# Designing a minibinder against a bacterial iron-sulfur cluster carrier protein

How does a small helical protein grip a surface made mostly of loops? This site on a bacterial iron-sulfur cluster carrier protein mixes prolines and other nonpolar groups with acidic side chains and exposed backbone. A binder has to cover the greasy parts without stranding polar atoms away from water.

Here is the target: MNSEQDKPIVEQSQPASQNTQSEVDPLELQQRIIRVLRSIFDPEIPVNIYDLGLIYKLEVQPTGEVYIRMTLTSPMCPSAATLPYEVEQKVRQVPGVKEVKLELVWDPPYHPSMMSDAARIQLGFFD

And here is our starting binder, 63 residues long: QKLSKEEILRNIKRYLRFMKRSFRMYLEYKKKGNEIFANMYLFRYLLLKHIFYRFIYKNIIKQ

Computed backbone of the complex, before any changes:
Amino acid sequence: MNSEQDKPIVEQSQPASQNTQSEVDPLELQQRIIRVLRSIFDPEIPVNIYDLGLIYKLEVQPTGEVYIRMTLTSPMCPSAATLPYEVEQKVRQVPGVKEVKLELVWDPPYHPSMMSDAARIQLGFFD
Amino acid sequence: QKLSKEEILRNIKRYLRFMKRSFRMYLEYKKKGNEIFANMYLFRYLLLKHIFYRFIYKNIIKQ
């Protein structure tokens, strides 16, 4: 009777299809990028930008192309030119990242409710 | 990790400076009629104020 090895679709479909996967898993690359984002801090608010909620969208492709939509806590602060540049540069340095497109937006405007629960606990909003 | 007296004073000075600037910018954009920017600075001020009061409590009042 047909074994799993005699069925071309079983032998070919699952392992072969998965073997066309790039060397970089998009989910693993995303986690590397998030770790980098958590290492970047707002210059005035002592919370990393990821937990602060400044990253509105992070899209990572298997090709290593990365799109970031982010905001700032205020539009005319000293960090307005520096922080997006730092984000782009540091994300571009992550192994597996090929290209970074960063879009700085102000809609929706940042609100402290966008912080992660961990950051809110760290800052004492639940104390 | 306990902060030194010098670190505590430095942080107090920084928070007060950041709060004052944020509130001044709030008032400035409110006068200009820019509600979005004004609200962003107000939220920033309120956030810094909360962080500052918690910093005072943890490093000066607690114990």

Every structure and binding outcome here comes from prediction, with nothing measured. We compare each mutant with the template, meaning the best design so far.

1. We begin with L48Y, in the binder's second helix, where Leu48 only grazes the target's Glu44 and Ile45. Predicted affinity is much lower, and the mutant cannot be placed reliably on the target. A light contact need not mean spare room, and the tyrosine ring may simply not fit.

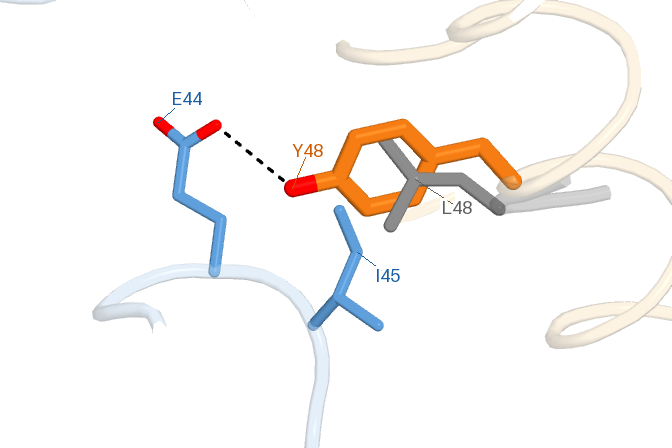
L48Y beside target Glu44 and Ile45, with the old side chain gray, the new one orange and target residues blue. The close-ups each come from a single predicted structure, whose polar contacts are dashed; some don't hold up in repeat predictions, and the text doesn't count them.

2. L47K replaces a leucine that rests against the target's Ile45 and Phe125. This mutant is predicted to bind far worse, with no dependable bound arrangement. Lysine probably pays heavily for bringing a charge into a nonpolar patch.

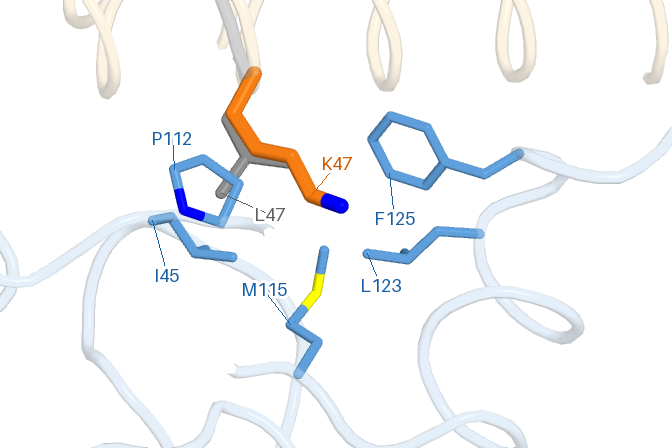
L47K laid onto the template's pose, near target Ile45, Leu123 and Phe125.

3. Now take Y41S. The binder's Tyr41 lies against target Ser74, Pro75 and Met76, and hydrogen-bonds to the Met76 backbone. The mutation is predicted to be helpful, and it enters the template. Serine merely brushes Ser74, but the binder's Met25 now reaches Met76, and its Tyr29 reaches Pro75. Removing the ring may let the first helix settle against this loop.

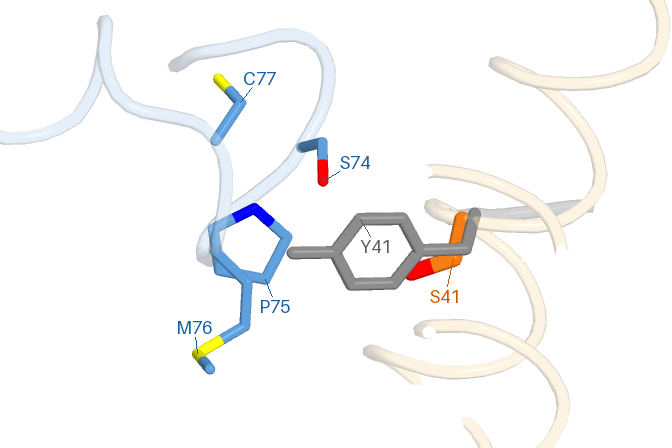
Y41S with target Ser74, Pro75, Met76 and Cys77.

4. L47R/I51P changes the leucine on target Ile45 and Phe125, and the isoleucine on target Pro46 and Leu123. We expect a much weaker binder, and no trustworthy complex emerges. Either mutation could be responsible, since arginine is costly to bury and proline disrupts helices.

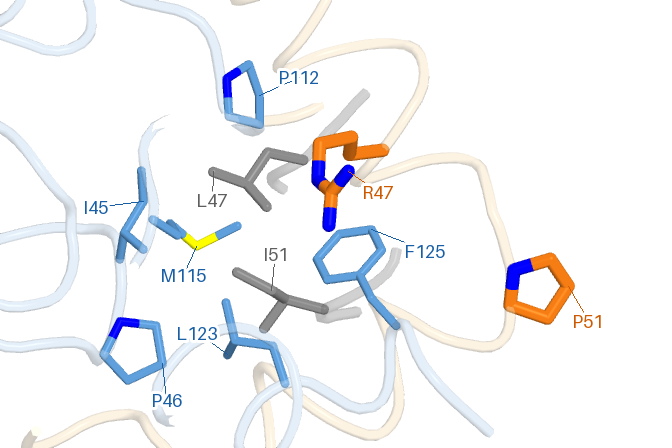
L47R/I51P laid onto the template's pose, near target Ile45, Pro46, Leu123 and Phe125.

5. In F18T/M25F/F37W/L48F, the binder's Phe18 starts on target Glu44, its Met25 on Met76, and its Phe37 on Pro75 and Trp106, while its Leu48 skims Glu44 and Ile45. Predicted affinity is far lower, and the binding mode is unresolved. Three side chains grow at once, so crowding is plausible, but we cannot single one out.

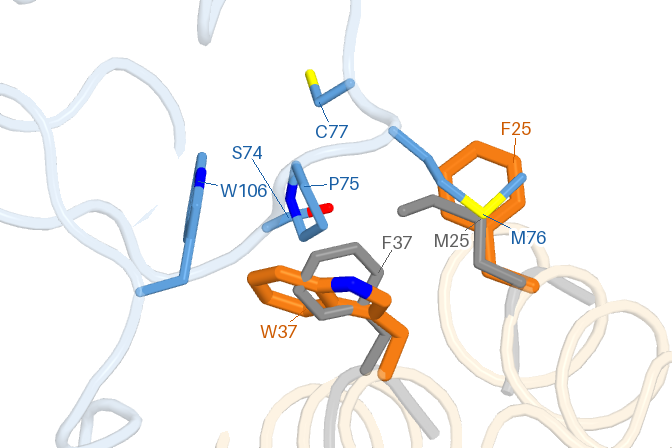
F37W and M25F around target Pro75, Met76 and Trp106.

6. Next comes R21L/I36V/L47F/L48I. The binder's Arg21 forms a salt bridge with target Glu44 and touches Cys77 and Pro78. Its Ile36 meets target Pro109, and both leucines border target Ile45. The combination is predicted to be very harmful, leaving no credible pose. Losing the charge pair or reshaping the leucine contacts might explain it.

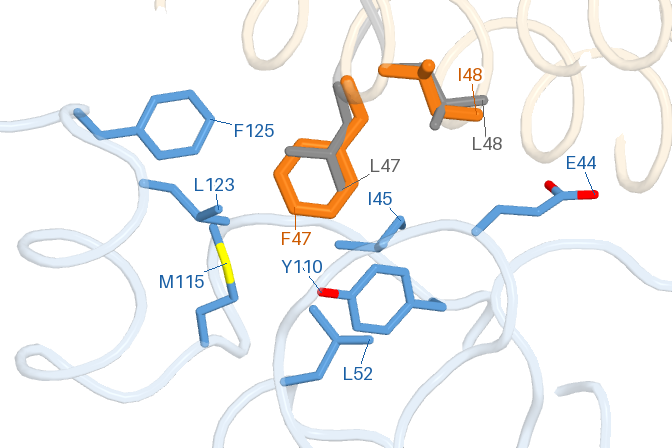
L47F and L48I near target Glu44, Ile45 and Phe125.

7. R14F/M40L/I51V/R54M spans the interface. The binder's Arg14 grazes target Pro43, and its Met40 lies on Pro75, Trp106 and Pro109. Its Ile51 meets Pro46 and Leu123, while its Arg54 touches Leu123 and Gly124 and pairs with Asp127. This mutant is predicted to bind much worse. Without a reliable complex, the contacts cannot tell us why.

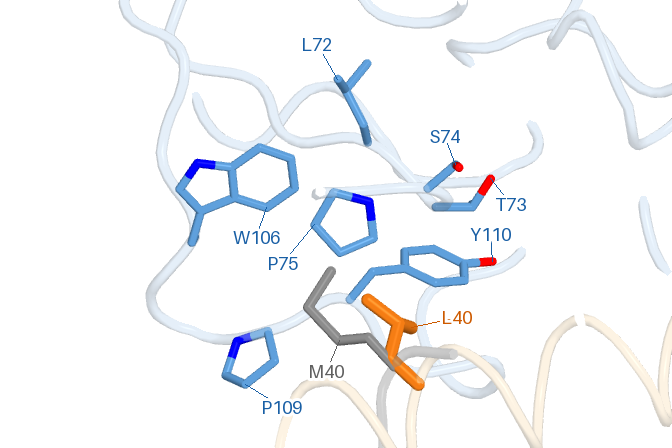
M40L among target Pro75, Trp106 and Pro109.

8. F18N/R21W/M40Q/H50W alters two partners of target Glu44, the methionine on target Trp106, and a histidine that touches target Phe125 and hydrogen-bonds to the Leu123 backbone. Together they are predicted to be harmless, without a gain, so the template stays. On the binder, Asn18 still touches Glu44, and Trp21 lies on Met76 and Pro78. Its Gln40 bonds to the backbone of Leu72 and Thr73, and its Trp50 and Arg54 both bond to that of Leu123. New interactions may offset the lost salt bridge.

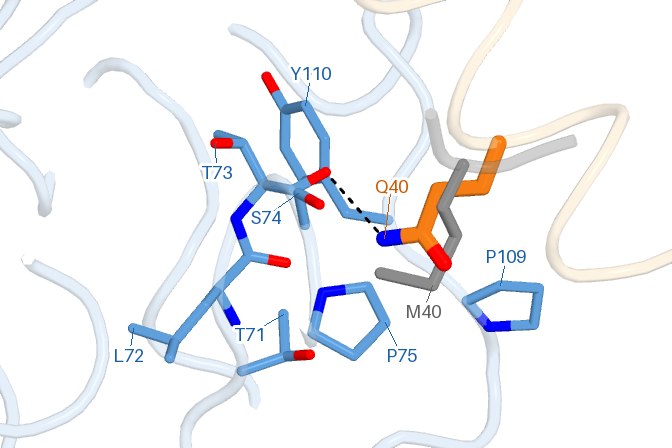
M40Q with target Leu72, Thr73 and Pro109.

9. Consider F37I/R44I. The binder's Phe37 sits on target Pro75 and Trp106, while its Arg44 forms salt bridges with Asp42 and Glu44 and a hydrogen bond with Thr73. The result is expected to be a far weaker binder, and its placement is uncertain. Losing the aromatic ring, the polar network or both could account for that.

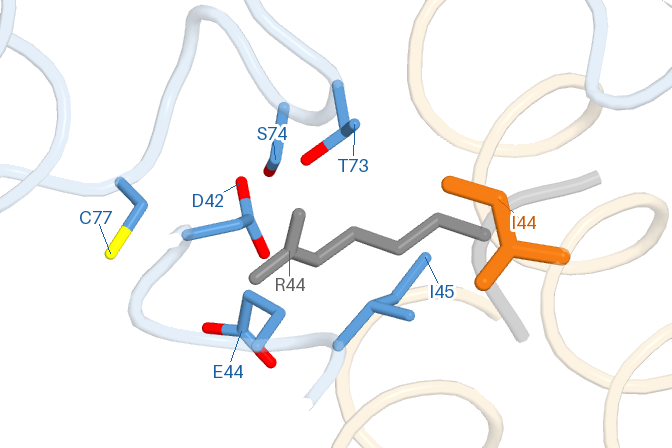
R44I near target Asp42, Glu44 and Thr73.

10. R44N changes only that arginine, the partner of target Asp42, Glu44 and Thr73. Predicted affinity is about the same, and we keep the template. The asparagine hydrogen-bonds to Glu44, and the binder's Leu48 and Ile51 gain packing against target Ile45. Apparently these salt bridges are dispensable, at least when other contacts replace them.

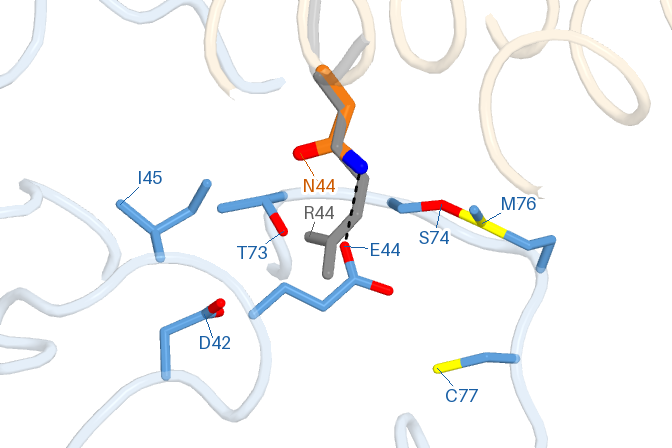
R44N with target Asp42, Glu44, Ile45 and Thr73.

11. I36Y/L47W puts aromatic rings in place of the isoleucine on target Pro109 and the leucine on target Ile45 and Phe125. The pair is predicted to be strongly harmful, and no convincing complex forms. One or both rings may be too bulky for the available space.

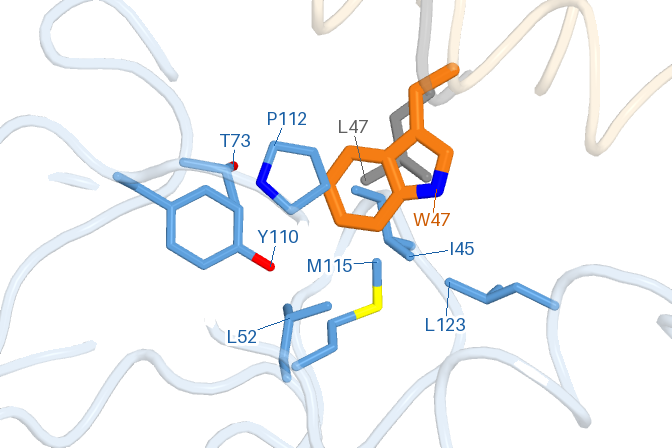
L47W near target Ile45, Met115 and Leu123.

12. F18Y/R44H changes two residues that contact target Glu44, with the arginine also reaching Asp42 and Thr73. This mutant is predicted to bind better and becomes the template. The tyrosine stays on Glu44, while the histidine hydrogen-bonds to it and nestles against target Ile45, Thr73 and Ser74. The binder's Leu48 and Ile51 close onto Ile45, though Ile51 leaves target Pro46. Histidine may combine polarity with a snug fit, but we cannot separate its contribution from the tyrosine's.

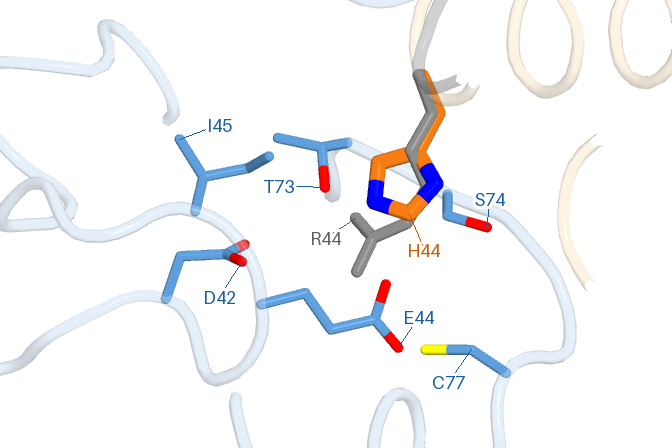
R44H among target Glu44, Ile45, Thr73 and Ser74.

13. K32Q replaces a first-helix lysine that has no lasting contact with the target. Predicted affinity is essentially unchanged, and the mutation is not carried forward. Glutamine finds no steady partner either, suggesting that this charge matters little.

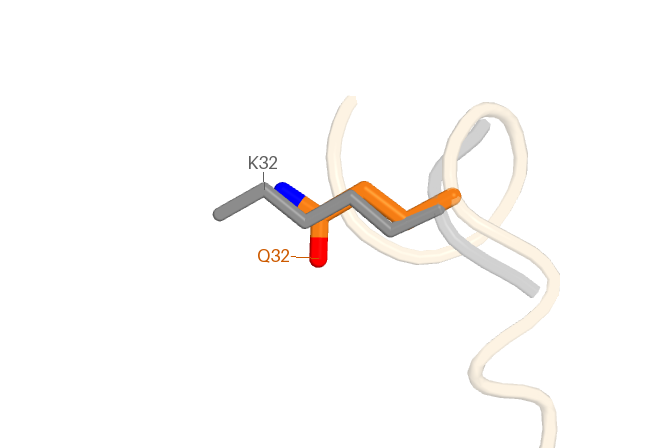
K32Q, with no target residue close enough to draw.

14. Y18L/M40Q/L47R/H50E changes the tyrosine on target Glu44, the methionine on target Pro75, Trp106 and Pro109, and the leucine and histidine that share target Phe125. We expect a much weaker binder, with no well-defined pose. M40Q is tolerated in mutant 8, whereas every mutant with a charge at binder position 47 fares badly. That makes arginine a likely contributor, though it is not isolated here.

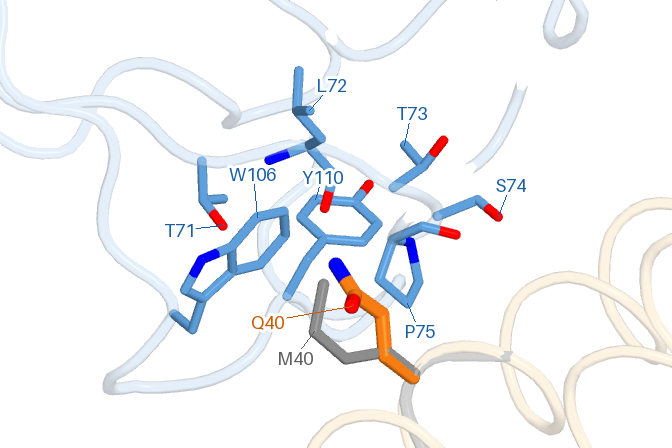
M40Q laid onto the template's pose, near target Thr73, Pro75 and Trp106.

15. F37M/H44R replaces the phenylalanine on target Pro75 and Trp106, and the histidine bonded to target Glu44. Predicted affinity is sharply lower, and the complex is too uncertain to read. Earlier templates accommodate arginine here, so suspicion falls on the loss of the ring, which suits the flat faces of proline and tryptophan. Giving up histidine may add to the cost.

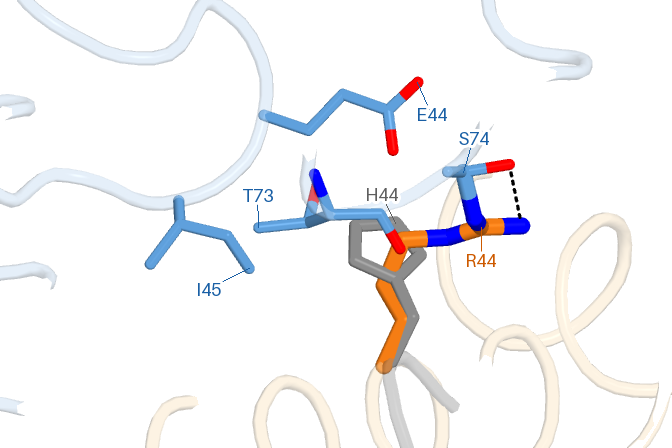
H44R beside target Glu44, Ile45, Thr73 and Ser74.

16. What about H44L alone? The histidine bonds to target Glu44 and touches Ile45, Thr73 and Ser74. The mutant is predicted to bind worse. Leucine keeps only the Ile45 contact, although the binder's Tyr18 gains a hydrogen bond to the backbone of target Pro43. Arginine, asparagine and histidine all offer Glu44 a polar partner, which is probably what leucine lacks.

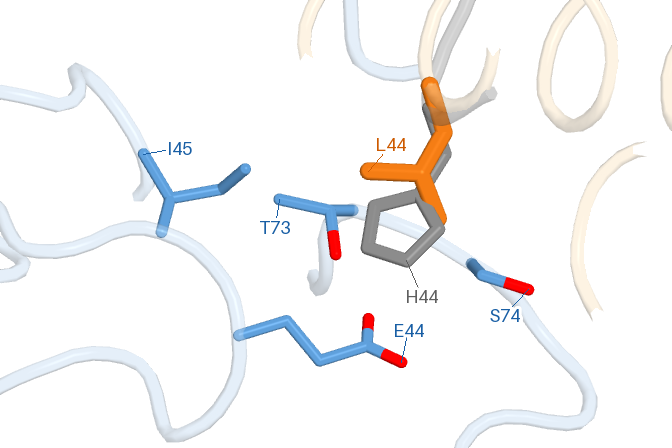
H44L with target Glu44, Ile45, Thr73 and Ser74.

17. M40Y/S41F changes the methionine on target Pro75, Trp106 and Pro109, and the serine that now skims Pro75. This is predicted to be very harmful, and the binder shifts. Its Tyr40 bonds to target Glu44 and lies along the loop around Met76, while its Phe41 only brushes Glu44. The first helix gains contacts with target Pro46 but loses others with Pro75, Met76 and Pro78. The added bulk may push the binder out of its seat.

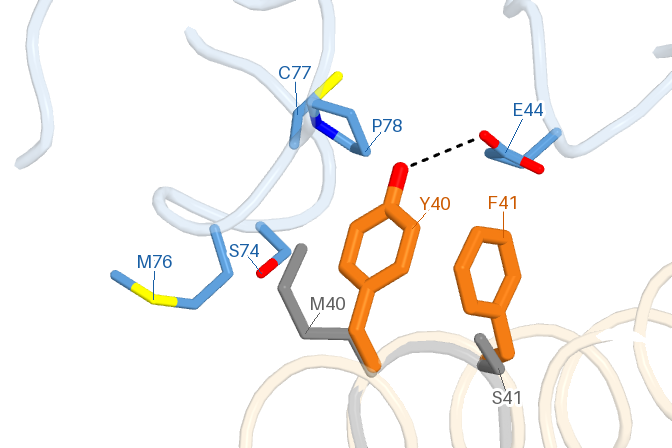
M40Y/S41F with the old binder laid onto the new pose, near target Glu44, Met76 and Pro78.

18. M40N/R54Q replaces that same methionine, along with the arginine resting on target Leu123 and Gly124. Predicted affinity is lower. Asparagine bonds to the backbone of target Thr73 but gives up the methionine's packing, and glutamine hardly reaches Leu123 and Gly124. Although the binder's Ile51 regains target Pro46, reduced packing at either mutated site probably outweighs the gains.

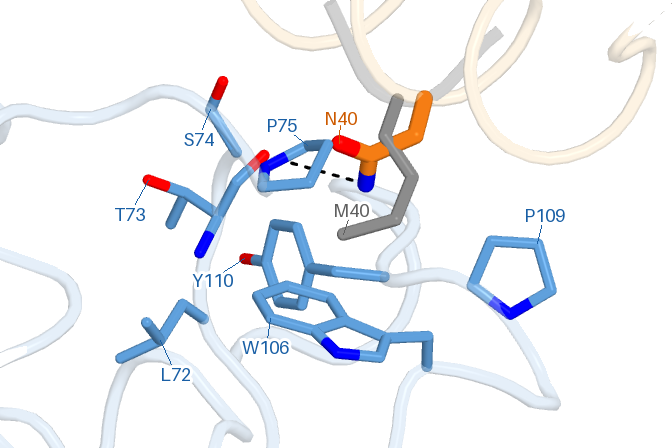
M40N among target Thr73, Pro75, Trp106 and Pro109.

19. In I36V/Y53D/I60V/K62A, only the binder's Ile36 has a steady target contact, with Pro109. The mutant is expected to be a stronger binder, and all four mutations enter the template. Valine keeps the Pro109 contact and the other three still have no steady partner, so the contacts do not explain the gain.

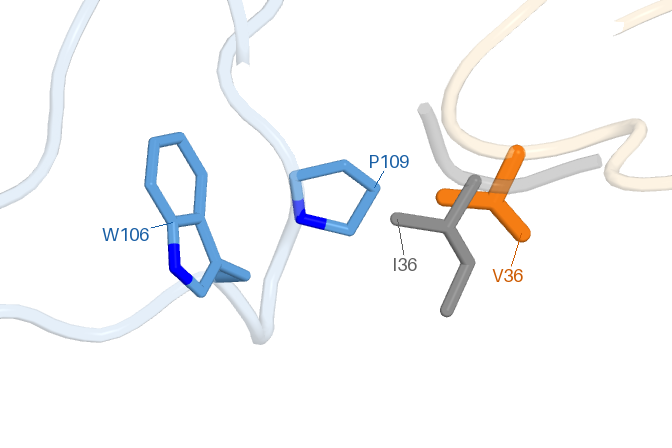
I36V beside target Trp106 and Pro109.

Mutant 19 is our best design overall. It carries F18Y/I36V/Y41S/R44H/Y53D/I60V/K62A, has a confidently modelled interface, and is predicted to bind far better than the start.

Its sequence is: QKLSKEEILRNIKRYLRYMKRSFRMYLEYKKKGNEVFANMSLFHYLLLKHIFDRFIYKNVIAQ

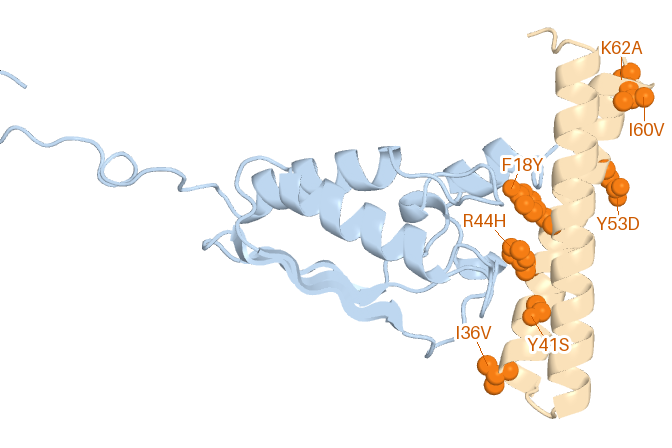
The final complex, with the target pale blue, the binder pale orange and side chains that differ from the start as orange spheres.

So what does this target want? The predictions favor a second helix with moderately sized nonpolar side chains, Leu47, Leu48 and Ile51, covering the patch formed by target Ile45, Pro46, Leu123 and Phe125. Around target Pro75, Trp106 and Pro109, they favor the binder's aromatic Phe37, flexible Met40 and compact Val36, although these are only ever changed alongside other positions.

Between the patches, binder position 44 does best with a polar partner for target Glu44, which is histidine in the best design. A small residue at binder position 41 appears to let its Met25 and Tyr29 reach the target's Pro75 loop. The binder's Tyr18 and Arg21 also contact Glu44, and its His50 and Arg54 meet target Leu123, with some latitude in side chain at 18, 21 and 50. Its Phe43 rests on target His111 and Pro112 but is untested.

The predictions argue against a positive charge at binder position 47, a large ring at 48, a purely nonpolar residue at 44, and paired rings at 40 and 41. On this surface, a close fit seems to count for more than a bigger side chain.